Mutating a minibinder against a Vibrionaceae outer membrane protein

The target was an outer membrane protein beta-barrel domain-containing protein from Vibrionaceae.

Target sequence: MLKPSQVGLISALCLFSTFALAKGERYGASVNMINIDSINYKQGASGKQDSLRYGIVHTRPIDENNNRWRWWLGLNYLSEDIKAPANGVYQETTNFELRVVPQYALETWSVFTPYLGAGLSLGYSQYSNRWKVDSEGFRYGSQLEDIDQFEVGAVATIGTVIKLGSNPDAHIQIIPQASYILPVVNDGIGGVELSVSLLF

Starting binder sequence: SVMKEILKVMKDFIYEFYNDVVRTGGQIADLVQDYLESGDHSDEAFKELEEKIDKKIAELRARYEKAAQKFEDDLLDPAKNN

Co-folded model of the target and the binder:
């Protein structure tokens, strides 16, 4: 009964399920503030606003022989009312995101290890309670049809690992990060995102 | 539908582990605060603090491994959720 796309999604999500106890893997949580530049713009819903995205993070080494490379795997959730511009579309948005970003560590400086990354944002968004809004911001007409869609974005990141603790096997990482998300498929969530993550 | 069940499994995993991380972070902060307030800042007391923190981290990793396995299992058996 599963469609090929559903098998693909389940398989990709299972990559987030990791081998236990592997050295160099870290797990944690993130709070992400995205300044949404575009969201479903071609469907008449658009507005700039800041929104919170909550997530979990899994990092793992890419190459045993070059410890500068790692995978950043994020699984994020957003639920927000998106304000419409005048003559736009009001809607409620729920977004689930799998983010896959290879990252390259720059030179470590004391407790700081800056990094750069480029990768993909793989999203599924549900837009509901959609209404046209007049020039004064009031809803009018009849409710618009709900939209459910897959969304793909390109991601660029810059951030730093801040290591806390003297134990190399059990230190805490605080990771401030800035990301730019450019929608590529279906005009999904895009903009500048600022994040803080806590990894163990 | 199958998609709705997948999304529910994702949401449950995210919220469960996100909250576990925040709770564990708070417990670690409490351990550090207790140490700072204790008046015993010897090398032995600091090592004891480090061991308590290391234990919290190990326990969180163990709970994550179980949660991640449950997440994978729930995703691979969508027929139970239809």
């Amino acid at each position: 009964m599963l469609k090929p796309s559903q098998v693909g999604l389940i398989s990709a999500l299972c990559l987030f399920s990791t081998f236990a106890l592997a050295k160099g893997e870290r797990y944690g949580a993130s709070v992400n503030m995205i300044n949404i530049d575009s969201i479903n713009y071609k469907q008449g819903a658009s507005g700039k606003q800041d929104s919170l995205r909550y997530g979990i993070v899994h990092t793992r080494p890419i190459d045993e022989n070059n410890n500068r490379w790692r995978w950043w795997l994020g699984l994020n959730y957003l639920s927000e009312d998106i304000k419409a511009p005048a003559n736009g579309v009001y809607q409620e948005t729920t977004n689930f995101e799998l983010r896959v970003v290879p990252q390259y560590a720059l030179e470590t400086w004391s407790v700081f290890t800056p990094y750069l990354g480029a990768g993909l944002s793989l999203g599924y968004s549900q837009y509901s309670n959609r209404w046209k809004v007049d020039s004064e911001g009031f809803r009018y007409g009849s409710q618009l049809e709900d939209i459910d869609q897959f969304e793909v974005g390109a991601v660029a990141t810059i951030g730093t690992v801040i290591k806390l603790g003297s134990n190399p096997d059990a230190h805490i990482q605080i990771i401030p990060q800035a990301s730019y998300i450019l929608p590529v498929v279906n005009d999904g969530i895009g903009g500048v995102e600022l994040s803080v993550s806590l990894l163990f | 539908s199958v998609m709705k069940e997948i999304l529910k499994v994702m949401k449950d995993f995210i919220y469960e582990f996100y909250n576990d991380v925040v709770r564990t972070g708070g417990q670690i902060a409490d351990l550090v605060q207790d140490y700072l307030e204790s008046g015993d800042h010897s090398d032995e007391a600091f090592k004891e603090l480090e061991e308590k923190i290391d234990k919290k981290i190990a326990e969180l990793r163990a709970r994550y491994e179980k949660a991640a396995q449950k997440f994978e299992d729930d995703l691979l058996d969508p027929a139970k959720n239809n």

Every structure and outcome here reflects how a predictive model saw the interface, and none was measured in a laboratory.

1. The starting binder served as the first template, the design against which a variant was judged. D54Y replaced a helix 2 aspartate that hydrogen-bonded to target Asn167 and lay against Ala170. The mutation was predicted to be deleterious. Tyr54 kept the hydrogen bond but lost Ala170, suggesting that a bulky ring fitted this loop less well than a short side chain.

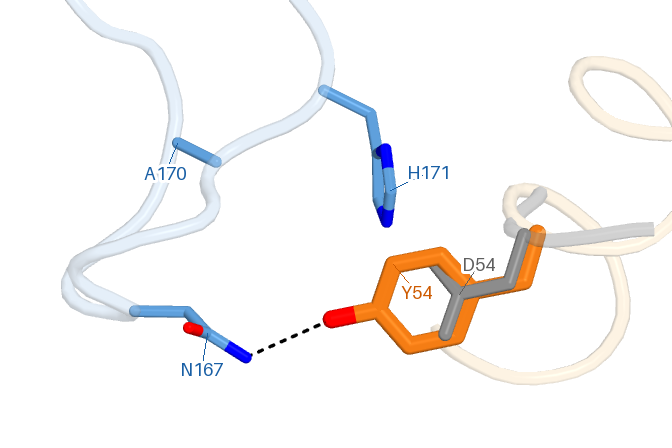
D54Y beside target Asn167, Ala170 and His171, with the old side chain gray, the new one orange and target residues blue. Each close-up shows one of several predicted models, with close polar atoms joined by dashes; some don't hold up in repeat predictions, and the text doesn't count them.

2. A68H enlarged a helix 2 alanine that only grazed target Ser17. The variant underperformed in silico. His68 pressed against Ser17 and hydrogen-bonded to its backbone, but binder Glu72 and Leu75 lost target Cys14 and Leu13, respectively. The ring may have made its own contacts at its neighbors' expense.

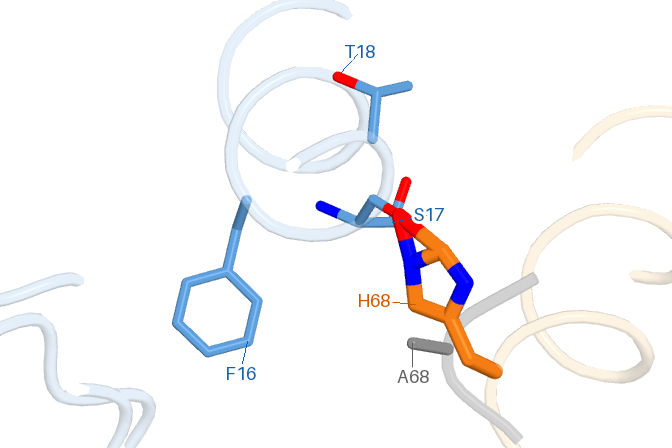
A68H near target Phe16, Ser17 and Thr18.

3. In helix 1, V21L lengthened a valine resting on target Gly28, Ala29 and Phe200. By the model, this variant was less likely to bind. Leu21 lost Gly28, and despite new hydrogen bonds elsewhere, binder Phe17 and Ile28 also lost packing. Compact valine probably suited this strand surface better.

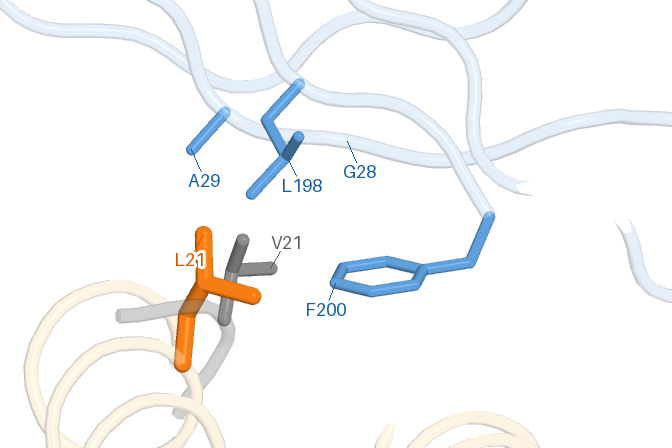
V21L among target Gly28, Ala29, Leu198 and Phe200.

4. L7E put a carboxylate where a helix 1 leucine met target Phe96 and Tyr124. The prediction was a deleterious effect. Glu7 retained Phe96 and hydrogen-bonded to target Gln126, but left Tyr124. The new bond likely failed to repay the cost of stripping water from a charge beside aromatic rings.

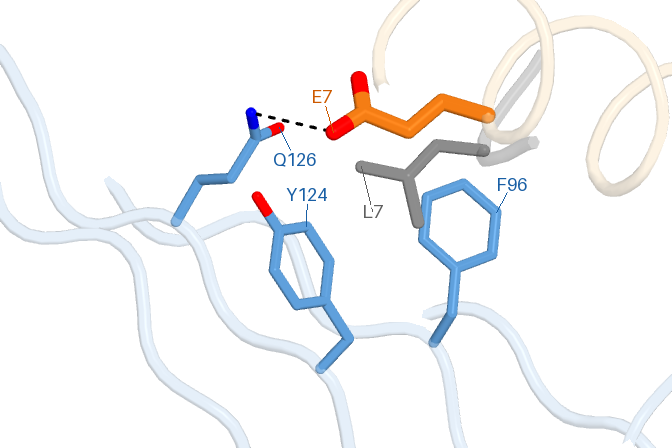
L7E with target Phe96, Tyr124 and Gln126.

5. Y15E removed a helix 1 ring that leaned on target Tyr77. The change was predicted to be neutral and was not kept. Glu15 instead touched and hydrogen-bonded to target Tyr54, which binder Ile14 now reached as well. These gains plausibly offset the loss.

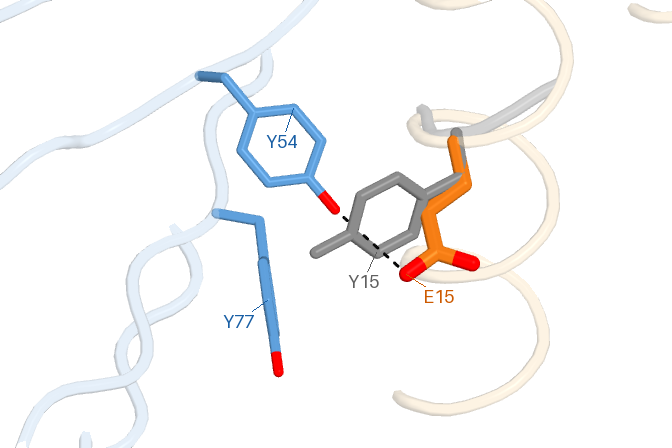
Y15E with target Tyr54 and Tyr77.

6. E65P exchanged a helix 2 glutamate that brushed target Ala20 and Leu21. The variant outperformed the template in silico and took its place. Pro65 made only marginal contact with Leu21, and binder Phe17 lost target Gly28. The contacts did not explain the gain, and proline usually destabilizes the interior of a helix.

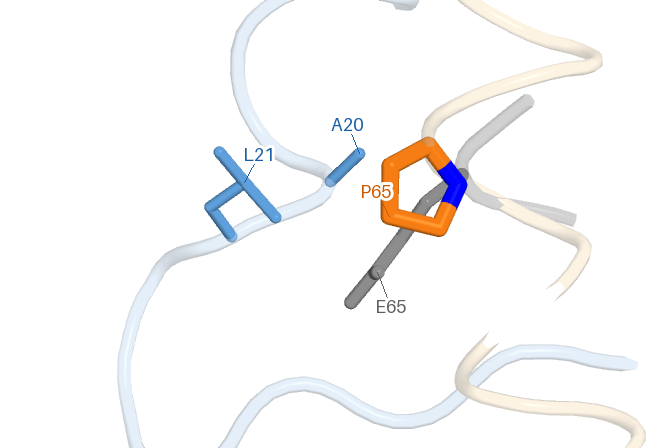
E65P next to target Ala20 and Leu21.

7. M10L altered a helix 1 methionine nestled among target Leu13, Leu75 and Phe96. The model rated binding about equally likely, so the template kept methionine. Leu10 reached the same partners, suggesting that hydrophobic bulk mattered more here than exact shape.

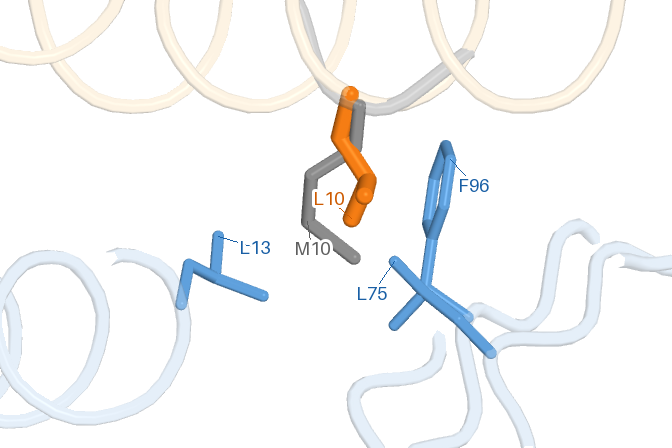
M10L among target Leu13, Leu75 and Phe96.

8. I14V trimmed a helix 1 isoleucine that spanned target Tyr54, Leu75 and Asn76. It was predicted to be strongly deleterious. Val14 held only Leu75, and binder Val2 and Ile6 lost contacts with the target helix. Since both side chains are hydrophobic and beta-branched, the extra reach of isoleucine was probably what counted.

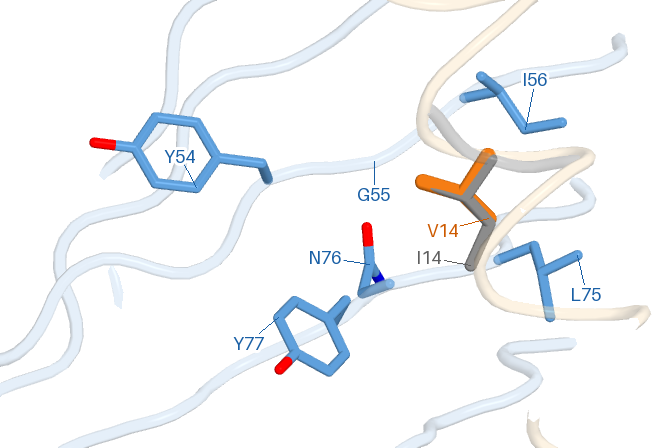
I14V facing target Tyr54, Leu75, Asn76 and their neighbors.

9. F71W expanded a helix 2 ring seated against target Leu13 and Leu75. In silico, the variant underperformed by a wide margin. Trp71 kept Leu13 but lost target Leu75, and contacts rearranged along the start of binder helix 1. The indole may have been too large to sit between the target's helix and strand.

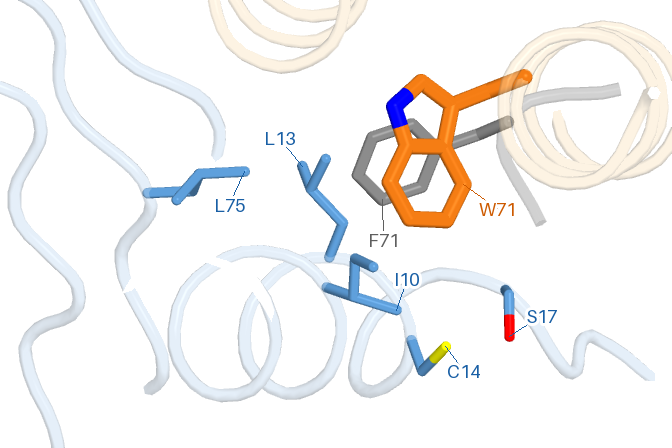
F71W with target Ile10, Leu13, Cys14, Ser17 and Leu75.

10. L60S placed a small polar residue where a helix 2 leucine touched target Phe200. The mutation was predicted to be beneficial and joined E65P in the template. Ser60 still touched Phe200, binder Arg61 now did too, and binder Val21 reached target Leu198, although binder Glu50 lost its hydrogen bond to target Ser166. Removing bulk perhaps let the surrounding residues settle closer.

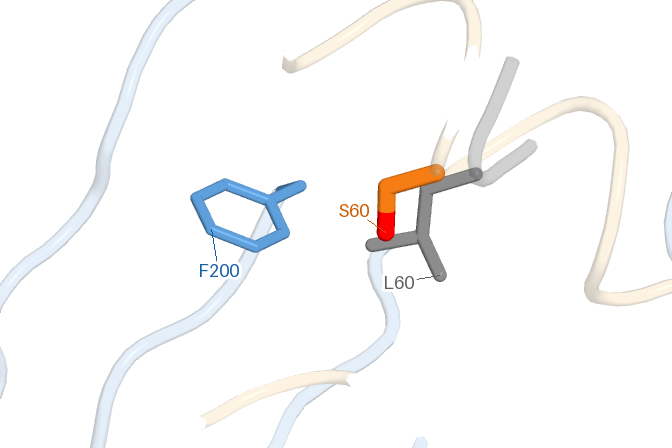
L60S beside target Phe200.

11. E72S shortened a helix 2 glutamate that contacted and hydrogen-bonded to target Ser17. The variant performed on a par with the template in silico and was set aside. Ser72 merely skimmed target Cys14 and Ser17, so the original hydrogen bond apparently added little, as is common when water competes for polar groups.

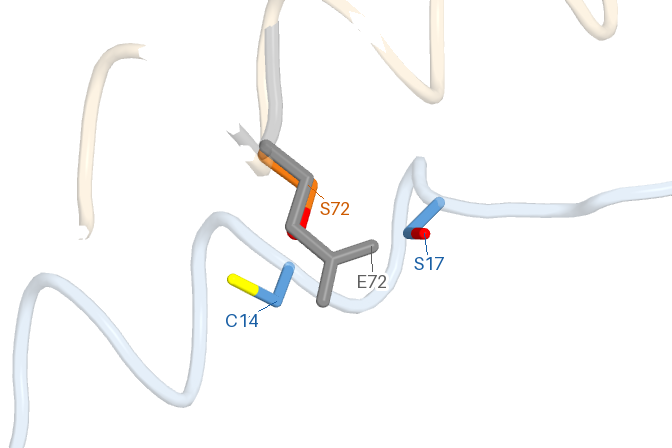
E72S near target Cys14 and Ser17.

12. M3I introduced branching early in helix 1, where methionine reached target Leu9, Tyr124 and Phe150. The predicted effect was neutral, and Met3 stayed. Ile3 held Tyr124 and traded the others for target Gln6, suggesting that this end of the helix accepted alternative packing arrangements.

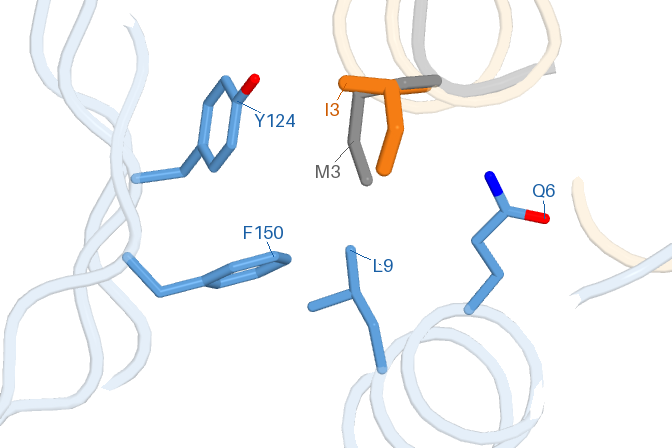
M3I with target Gln6, Leu9, Tyr124 and Phe150.

13. F71S removed the helix 2 ring, which in this template lay against target Leu13, Phe16 and Leu75. By the model, the variant was far less likely to bind. It could not be placed reliably on the target, so no new contacts could be assigned. Together with F71W, this suggested a need for a hydrophobic side chain of about phenylalanine's size.

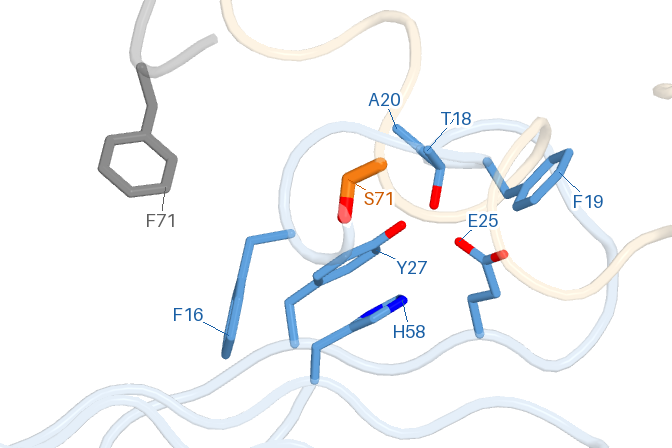
F71S laid onto the template's pose, with target residues including Phe16, Phe19, Tyr27 and His58.

14. V2I added a carbon at the tip of helix 1, where valine met target Leu2 and Gln6. It was predicted to be neutral, leaving the template unchanged. Ile2 had the same partners, and the extra carbon presumably found room without adding much.

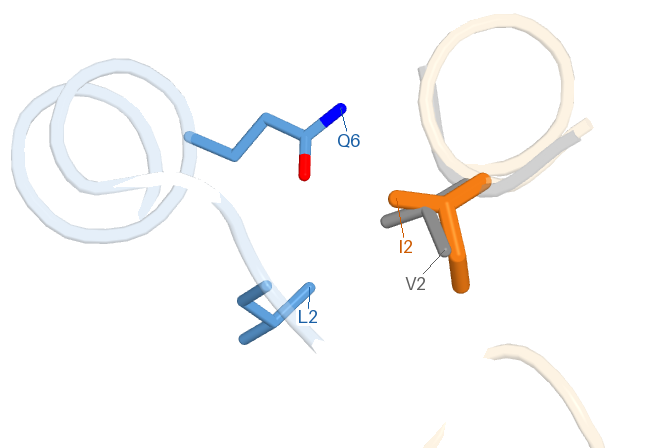
V2I beside target Leu2 and Gln6.

15. L7Q substituted an uncharged amide for the leucine lying on target Phe96 and Tyr124. The variant roughly matched the template in silico and was not adopted. Gln7 stayed against both rings. Although the template had changed since L7E, the comparison pointed to charge, more than polarity, as the earlier problem.

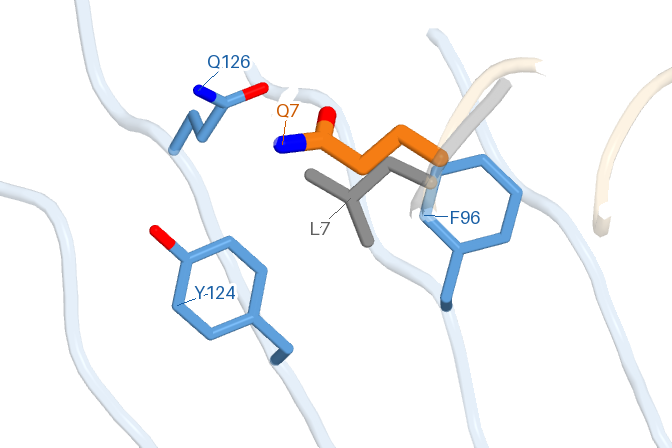
L7Q with target Phe96, Tyr124 and Gln126.

16. F17V shrank a helix 1 residue that covered target Tyr27, Gly28 and Ile56. The model made this variant more likely to bind, and it became the template. Val17 touched only Ile56, while target Tyr27 gained packing from binder Val21 and a hydrogen bond to the backbone of binder Ser60. Removing the ring may have helped Tyr27 settle against both helices, though that hydrogen bond had also appeared with the neutral L7Q.

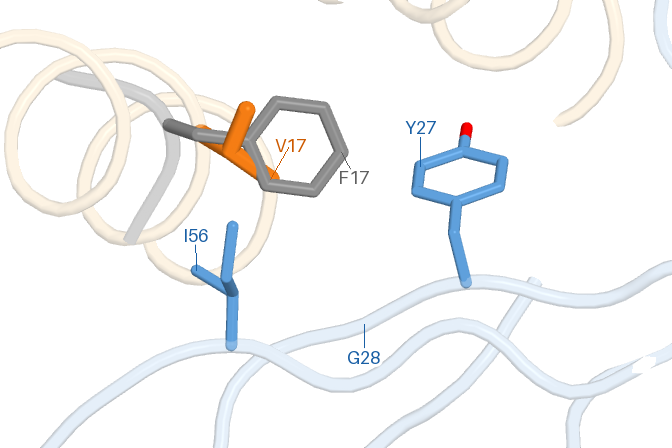
F17V facing target Tyr27, Gly28 and Ile56.

The best design overall carried F17V+L60S+E65P and far outperformed the starting binder in silico.

Final binder sequence: SVMKEILKVMKDFIYEVYNDVVRTGGQIADLVQDYLESGDHSDEAFKELEEKIDKKIAESRARYPKAAQKFEDDLLDPAKNN

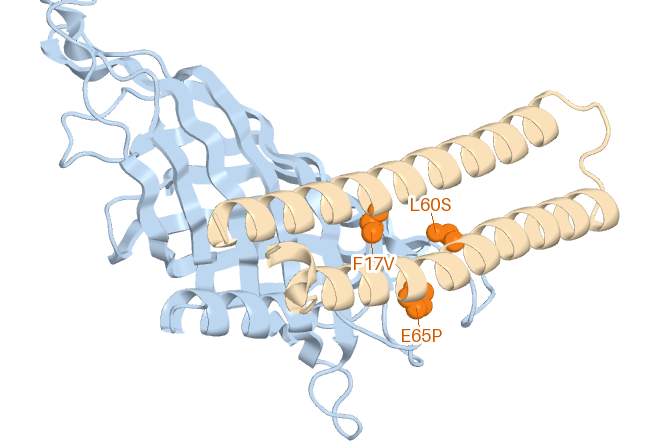
The final complex, with the target pale blue, the binder pale orange and the side chains that differ from the start as orange spheres.

The predictions favored a binder with a closely fitted hydrophobic face spanning the target's strands and N-terminal helix. Binder Ile14 and Phe71 were the most sensitive positions tested: the first appeared to need isoleucine's reach around target Leu75, and the second a phenyl-sized ring against target Leu13 and Phe16. Binder position 21 favored compact valine over target Gly28 and Ala29. Positions 2, 3 and 10 accepted similar hydrophobic residues, position 7 took leucine or uncharged glutamine, and positions 15 and 72 tolerated smaller polar ones.

Near target Tyr27 and Phe200, the predictions favored smaller side chains at binder positions 17 and 60. In the final model, binder Val21, Ser60, Arg61 and Tyr64 all gathered around Tyr27. Along the target's loops, aspartate was preferred at binder position 54 and, for unclear reasons, proline at 65. The changes to avoid, by the model, were shortening Ile14, greatly shrinking Phe71, placing a negative charge at position 7, and adding bulk at 21, 54, 68 or 71.